# Mutating a minibinder against the quinol monooxygenase YgiN

The starting design was an 86-residue minibinder that rested its second and third helices against the quinol monooxygenase YgiN from Alphaproteobacteria. All structures and outcomes here were computed, with no assay behind them.

Target: MFTLTAILRAKPGHEDKVKAALLKVGAFAREQEPDTAGFFVSQSAEDARVFVTHERFADQAAMDRHNQGAGSKGFFAEAGDLLDGPVTVVTGPEIFEK

Starting binder: MSRREYRRRARFYLRRALRLAERVRRGGGERELADAVAEALRLLKEAGEEEAVEDLAGARRIFQLKGPDNDAAYRDFASVIRRLLR

Here is the predicted structure of the unmutated complex.
């Protein structure tokens, strides 16, 4: 598996909108992206504005299809102006799974 | 505020984003770029410029994911901004 982890921060007061937009990406991936093997979203217990995604793909090509796809683009069209600062992204091969 | 006024203000942030996109390729300025793009997106939404919002957000996403050293993603992002500024 190839993975992407993202950290996003919502502008103050926009936490619920960013959350809803992230959940739409997850629903789109589940329904329309068979090559997206996993799409996990968490909200920080320490700071409700902070969200983390962990995304699992068959390979890099599958990740690129997701990132260029309507779900991912739709998120940034809907919520891109609601983000506080840049999105942090780390990608790489999955080296362990339980 | 009128749609024309929102577009005018969006153009300020679009020009700023274009300069910052070049700057981040040399290092630094990532927060400033993110802020300029977020403000441009907000103003374009207020102006009812839905296609511009989609194009800017999409190109920004790819540039962010590919990183500042990716020439194609940079050129595509810059090209979208320049088209919106015409």
């Amino acid at each position: 598996m190839f993975t992407l982890t993202a950290i996003l921060r919502a502008k103050p007061g926009h936490e619920d909108k960013v959350k809803a937009a992230l959940l739409k990406v997850g629903a789109f991936a589940r329904e329309q992206e068979p090559d997206t093997a996993g799409f996990f979203v968490s909200q920080s217990a320490e700071d409700a504005r902070v969200f983390v995604t962990h995304e699992r793909f068959a390979d890099q090509a599958a990740m690129d299809r997701h990132n260029q796809g309507a779900g991912s683009k739709g998120f940034f069209a809907e919520a891109g102006d609601l983000l506080d600062g840049p999105v942090t992204v780390v990608t790489g091969p999955e080296i362990f799974e339980k | 505020m009128s749609r024309r006024e929102y577009r005018r203000r969006a153009r300020f942030y679009l020009r700023r984003a274009l300069r910052l996109a070049e700057r981040v390729r040399r290092g630094g300025g990532e927060r400033e770029l993110a802020d300029a793009v977020a403000e441009a997106l907000r103003l374009l939404k207020e102006a009812g410029e839905e296609e511009a919002v989609e194009d800017l957000a999409g190109a920004r996403r790819i540039f962010q994911l590919k990183g500042p050293d990716n020439d194609a993603a940079y050129r595509d992002f810059a090209s979208v901004i320049r088209r919106l500024l015409r």

On binder helix 2, Arg31 formed a salt bridge with target Asp84, and Ala34 lay against the target loop at Gly85 and Pro86. Binder Ala38, Leu41, Arg42 and Lys45 surrounded target Asp81. On helix 3, Val53, Ala57 and Arg61 covered the target's Phe76 and Ala77. Further along, binder Gln64 and Leu65 met target Val87 and Val89, and binder Lys66 paired with target Asp64.

Each mutant was built on, and compared with, the best design so far, called the template.

## Arg60→Tyr

The binder with Arg60→Tyr was predicted to outbind the starting design. Neither side chain at this helix 3 position made steady contact with the target. Elsewhere, binder Lys45 gained contact with target Glu78, and binder Ala57 lost contact with target Ala77. These shifts did not clearly explain the gain. The mutant became the template.

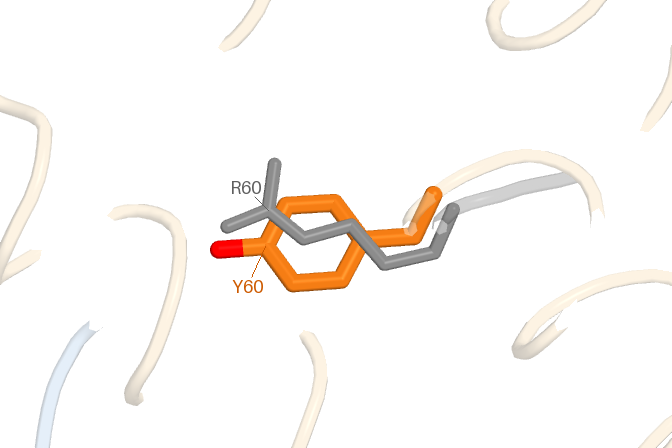
Arg60→Tyr, with the old side chain gray and the new one orange; target residues, blue in the close-ups, are too distant to appear here. Dashes in these pictures mark polar contacts in a single prediction; only those that persist from model to model count as bonds in the text.

## Arg61→Lys

Arg61→Lys was a neutral mutation for modelled binding. On helix 3, arginine had rested against target Phe76. Lysine kept that contact and added hydrogen bonds to target Asn67 and Ser72, while binder Leu65 lost its contact with target Val89. The extra hydrogen bonds brought no net benefit, and Arg61 stayed.

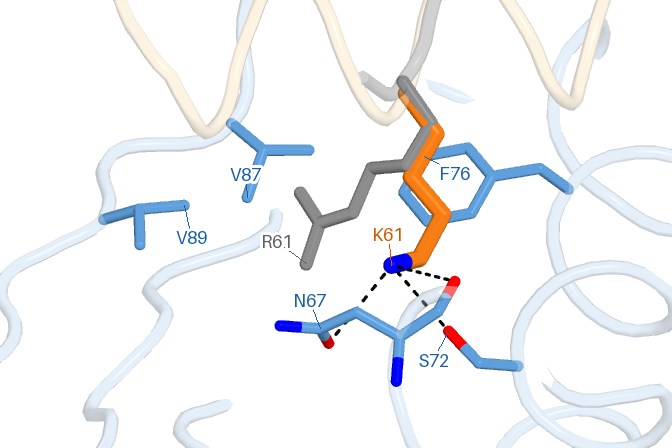
Arg61→Lys among target Asn67, Ser72, Phe76, Val87 and Val89.

## Glu30→Ile

The Glu30→Ile mutant was expected to bind less avidly than the template. Glutamate on helix 2 had only grazed target Pro86, whereas isoleucine settled against it. Binder Lys45 also lost its packing against target Glu78. The contacts gave no clear reason for the decline, and Glu30 was retained.

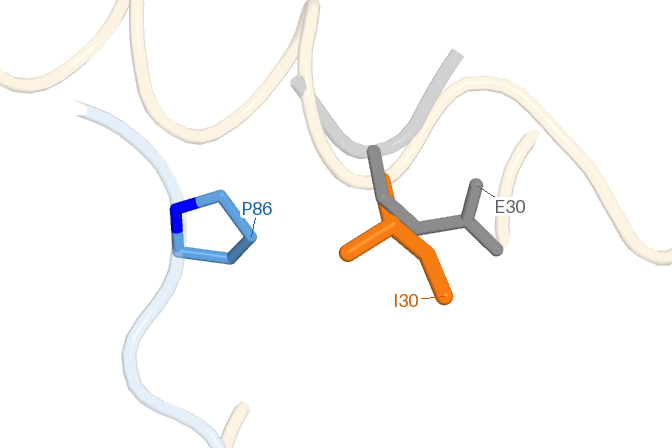
Glu30→Ile beside target Pro86.

## Ala34→Val

Predicted affinity for the Ala34→Val mutant was far lower than the template's. Both residues lay against target Gly85 and Pro86 from helix 2, and binder Ala57 regained contact with target Ala77. Because glycine has no side chain, a helix can approach it very closely, so valine's branch may have been too bulky for the gap. Alanine stayed.

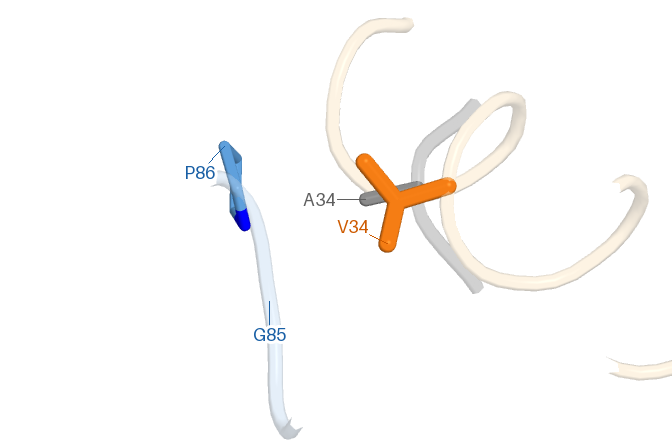
Ala34→Val against target Gly85 and Pro86.

## Gly58→His

The binder with Gly58→His outbound the template in the prediction. Glycine had offered the target no steady contact from this spot on helix 3. Histidine reached target Gln68 and Lys73 and hydrogen-bonded to Gln68. It probably helped by filling empty space at the interface, and replacing glycine may also have steadied the helix. His58 joined Tyr60 in the template.

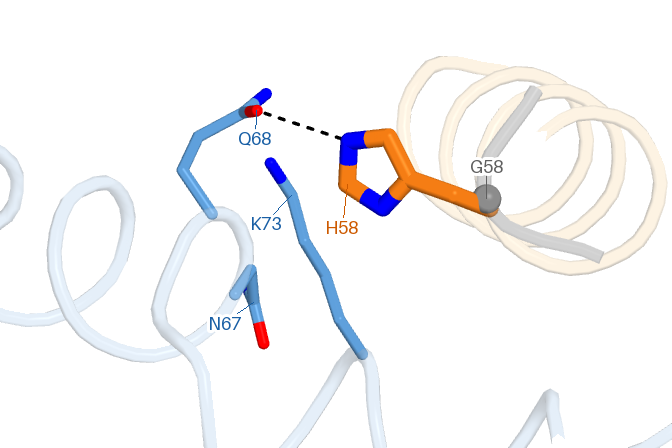
Gly58→His with target Asn67, Gln68 and Lys73.

## Ala38→Arg

Ala38→Arg was a large downgrade to computed binding. Alanine on helix 2 had sat against target Asp81. Arginine kept that contact and hydrogen-bonded to the backbone of target Leu83, but brought its positive charge close to target Lys11. Binder Lys45 also lost its hydrogen bond to the backbone of target Ala77. Repulsion and crowding were plausible causes, and the mutation was dropped.

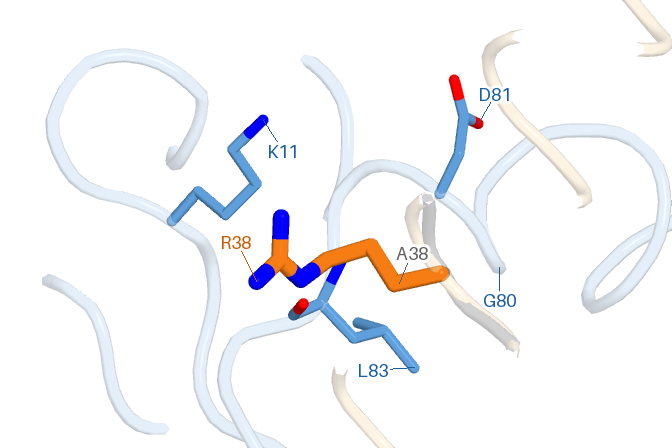
Ala38→Arg with target Lys11, Gly80, Asp81 and Leu83.

## Val53→Leu

The Val53→Leu mutant was predicted to hold the target less tightly than the template did. Valine on helix 3 had packed against target Ala77, which the longer leucine hardly reached. Binder Lys45 lost both its hydrogen bond to that residue's backbone and its packing against target Asp81. Valine's compact shape seemed the better fit, and it was kept.

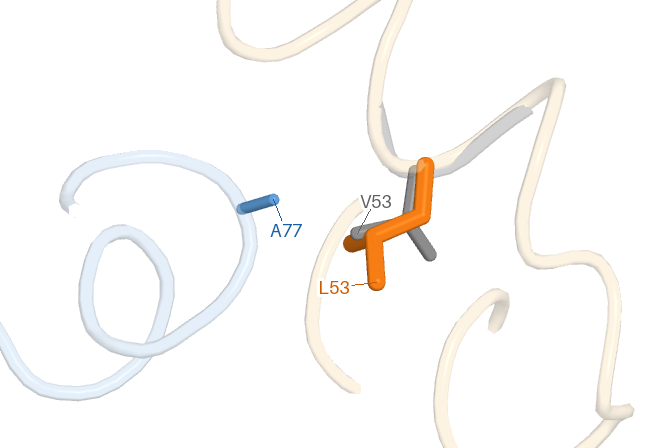
Val53→Leu next to target Ala77.

## Gln64→Ile

Computed affinity was lower with Gln64→Ile. In the template, this helix 3 glutamine only brushed target Pro86 and Val87. Isoleucine packed against target Phe76 and Val87, and several contacts appeared elsewhere, but binder Leu41 lost target Asp81 and binder His58 lost its packing against target Gln68. The new hydrophobic contact may have shifted the binder at their expense. Gln64 remained.

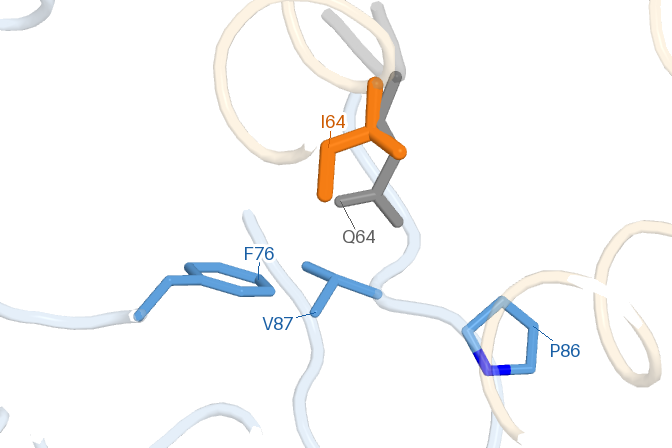
Gln64→Ile with target Phe76, Pro86 and Val87.

## Ala38→Val

The binder with Ala38→Val matched the template in predicted binding. Valine touched target Asp81 as alanine had, so this position appeared to have room for a modest increase in size. Binder Lys45 lost its hydrogen bond to target Ala77 here too, suggesting that this loss alone had not caused the arginine mutant's decline. The template was unchanged.

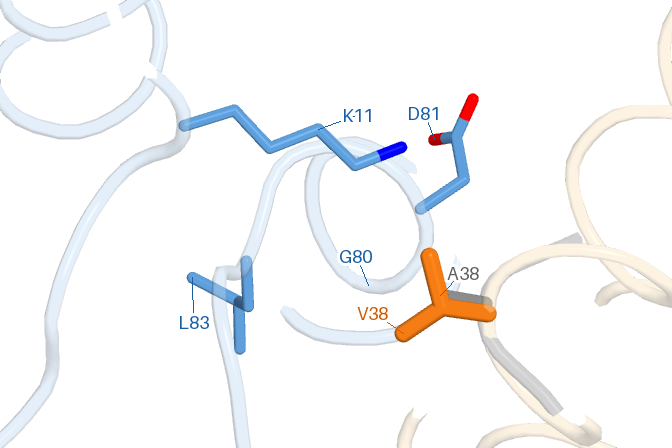
Ala38→Val with target Lys11, Gly80, Asp81 and Leu83.

## Leu41→Arg

Leu41→Arg was a severe downgrade to predicted binding. Leucine on helix 2 had covered target Gly80 and Asp81. The mutant could not be placed on the target with confidence, so its contacts were unknown. Despite the nearby aspartate, a long, charged side chain probably suited this close-packed spot poorly. Leucine stayed.

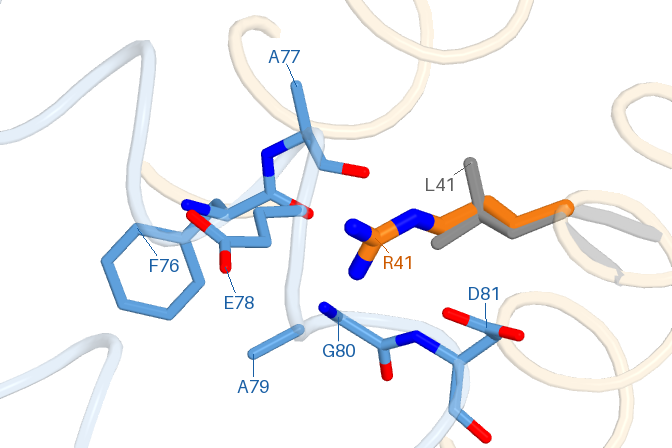
Leu41→Arg, laid onto the template's pose, with target residues Phe76 through Asp81.

## Glu30→Ile with His58 present

Repeated on the template that now carried His58, Glu30→Ile was expected to give far less avid binding. Glutamate had again just grazed target Pro86, but this time isoleucine made no steady contact, and binder Lys45 lost its hydrogen bond to target Ala77. The contacts did not explain the size of the drop. The mutation was again discarded.

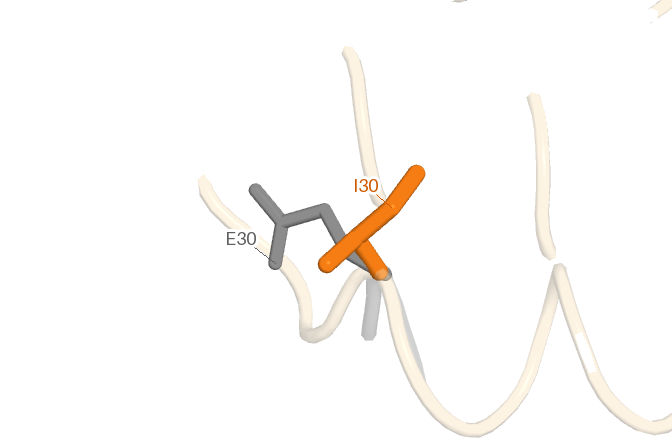
Glu30→Ile, with the template laid onto the mutant's pose and no target residue near enough to draw.

## Arg61→Trp

The Arg61→Trp mutant had a higher predicted affinity than the template. Arginine had contacted only target Phe76. Tryptophan spanned target Phe76, Val87 and Val89 and hydrogen-bonded to Asn67. Binder His58 traded its hydrogen bond with target Gln68 for one to the Asn67 backbone, and binder Gln64 gained one to the backbone of target Val87.

The indole ring offers a broad nonpolar face and one hydrogen-bond donor, a likely match for a hydrophobic patch with a polar rim. Since lysine had added hydrogen bonds without benefit, covering the patch was probably what mattered. Trp61 was carried forward.

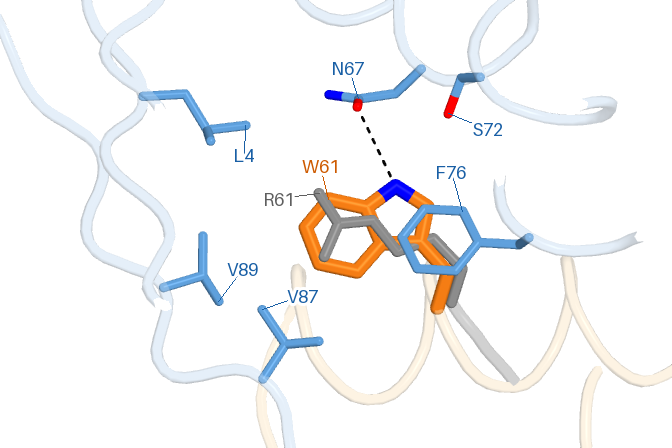
Arg61→Trp among target Leu4, Asn67, Ser72, Phe76, Val87 and Val89.

## His58→Phe

The binder with His58→Phe was computed to match the template. Phenylalanine kept the packing against target Gln68 and Lys73 but could not make histidine's hydrogen bond. Binder Trp61 moved its own hydrogen bond to the backbone of target Asn67, and binder Lys66 lost its salt bridge with target Asp64. A ring filling the space seemed sufficient at position 58. Histidine was retained.

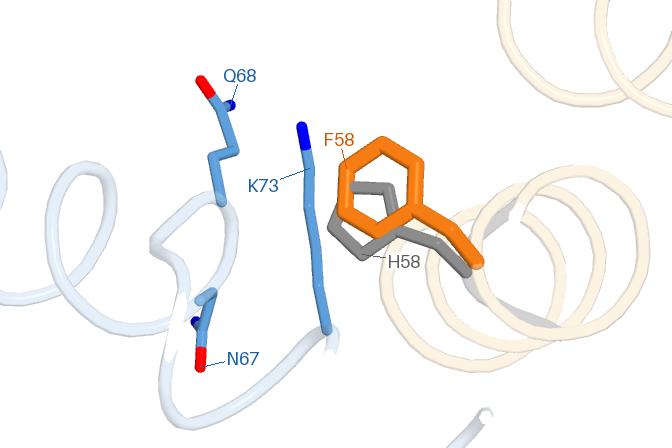
His58→Phe with target Asn67, Gln68 and Lys73.

## Ala34→Ile

Ala34→Ile was a steep downgrade to modelled binding. Isoleucine still met target Gly85 and Pro86, but neighbouring binder Arg31 lost its packing against target Asp84 and Gly85. Together with the valine result, this suggested that branched bulk at position 34 kept helix 2 from seating against the loop. Alanine was kept.

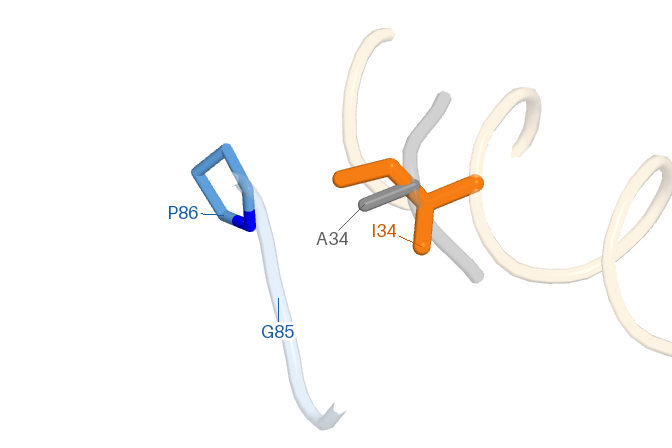
Ala34→Ile against target Gly85 and Pro86.

## Arg31→Gly

The Arg31→Gly mutant was expected to bind about as well as the template. Arginine had lain against target Asp84 and Gly85 and formed a salt bridge with Asp84, whereas glycine only skimmed Pro86. The salt bridge apparently contributed little, as is common for ion pairs that compete with water. The template kept Arg31.

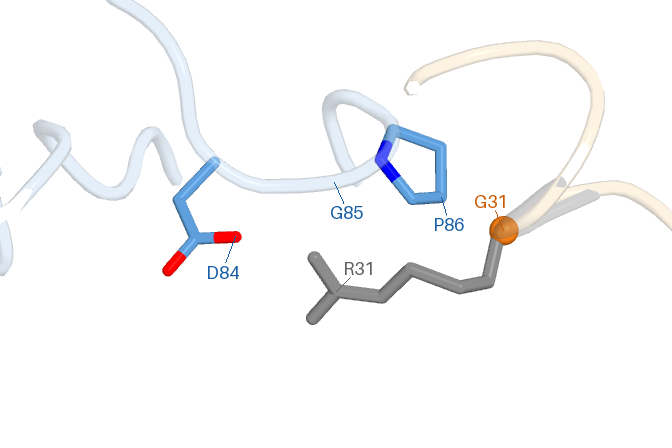
Arg31→Gly beside target Asp84, Gly85 and Pro86.

## Glu54→Arg

Predicted affinity was about the same with Glu54→Arg. Glutamate on helix 3 had made only glancing contact with target Lys73 and Ala77, and arginine did so with Ala77 alone. The position seemed too peripheral for its charge to matter, and the mutation was not adopted.

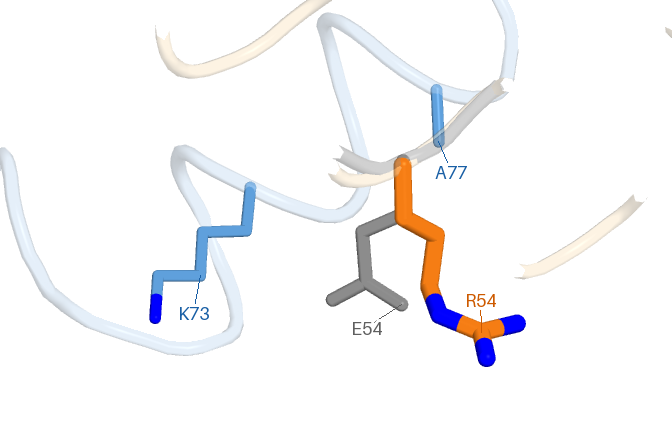
Glu54→Arg near target Lys73 and Ala77.

## Arg31→Glu

The binder with Arg31→Glu was level with the template in modelled binding. Glutamate gave up arginine's contacts with target Asp84 and Gly85 and rested against Pro86 instead. Tolerance of a charge reversal supported the inference that this salt bridge was dispensable. Arg31 stayed.

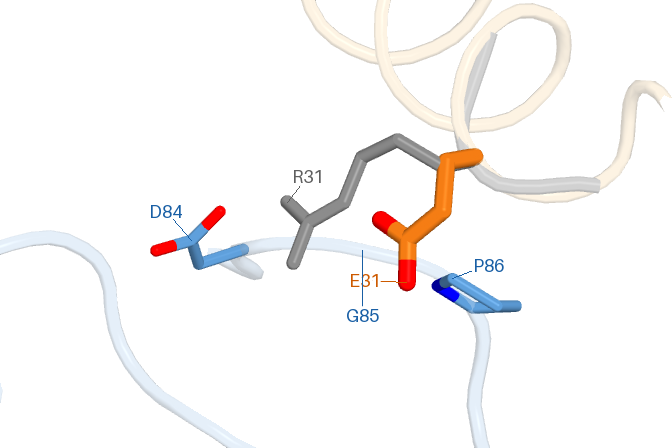
Arg31→Glu beside target Asp84, Gly85 and Pro86.

## Ala38→Ser

Ala38→Ser was neutral for predicted binding. In place of alanine's packing against target Asp81, serine hydrogen-bonded to that residue's backbone and to target Lys11. Those bonds may only have repaid the cost of taking the hydroxyl out of water. Alanine remained.

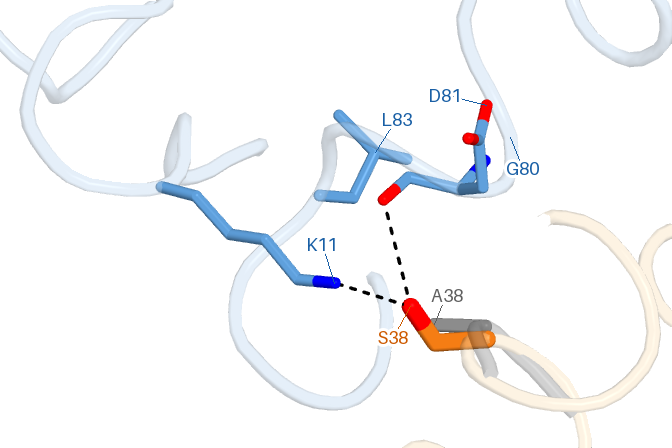
Ala38→Ser with target Lys11, Gly80, Asp81 and Leu83.

## Glu30→Gln

The Glu30→Gln mutant was expected to bind much as the template did. Both side chains just brushed target Pro86. The negative charge therefore seemed unnecessary, and isoleucine's poor showing more likely reflected its branched shape or nonpolar character. Glu30 was kept.

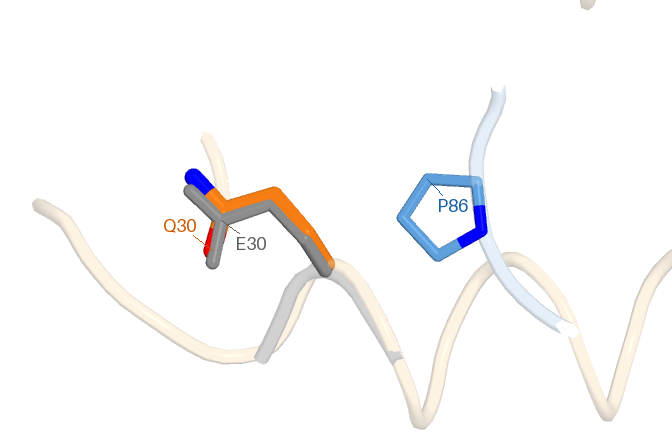
Glu30→Gln beside target Pro86.

## Arg60→Tyr + Gly58→His + Arg61→Trp

The best design carried Arg60→Tyr + Gly58→His + Arg61→Trp, all on helix 3. It was predicted to bind far better than the starting design, and its interface was modelled with confidence.

Final binder: MSRREYRRRARFYLRRALRLAERVRRGGGERELADAVAEALRLLKEAGEEEAVEDLAHAYWIFQLKGPDNDAAYRDFASVIRRLLR

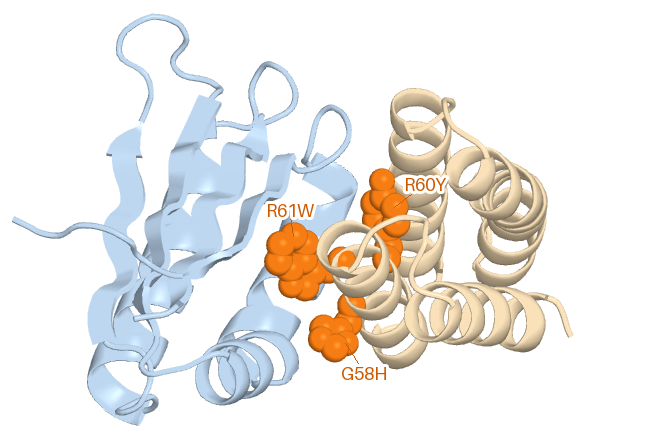
The final complex, with the target pale blue, the binder pale orange and the side chains that differ from the start as orange spheres.

## What this target wants from a binder

On helix 3, the predictions favored tryptophan at binder position 61, covering target Phe76, Val87 and Val89, and a ring at 58, either histidine or phenylalanine, against target Gln68 and Lys73. They also preferred tyrosine to arginine at 60, for no evident reason in the contacts, valine to leucine at 53, and glutamine to isoleucine at 64.

On helix 2, they favored a close fit: alanine at 34 against target Gly85 and Pro86, a small residue at 38 (alanine, serine or valine), and leucine at 41 over target Gly80 and Asp81. Binder Lys45 paired with target Asp81 in the final design, though it was never mutated. Binder positions 31 and 54 tolerated either charge, and 30 accepted glutamate or glutamine.

The predictions argued against branched side chains at 34, isoleucine at 30, and arginine at 38 or 41, even with an acidic target residue close by.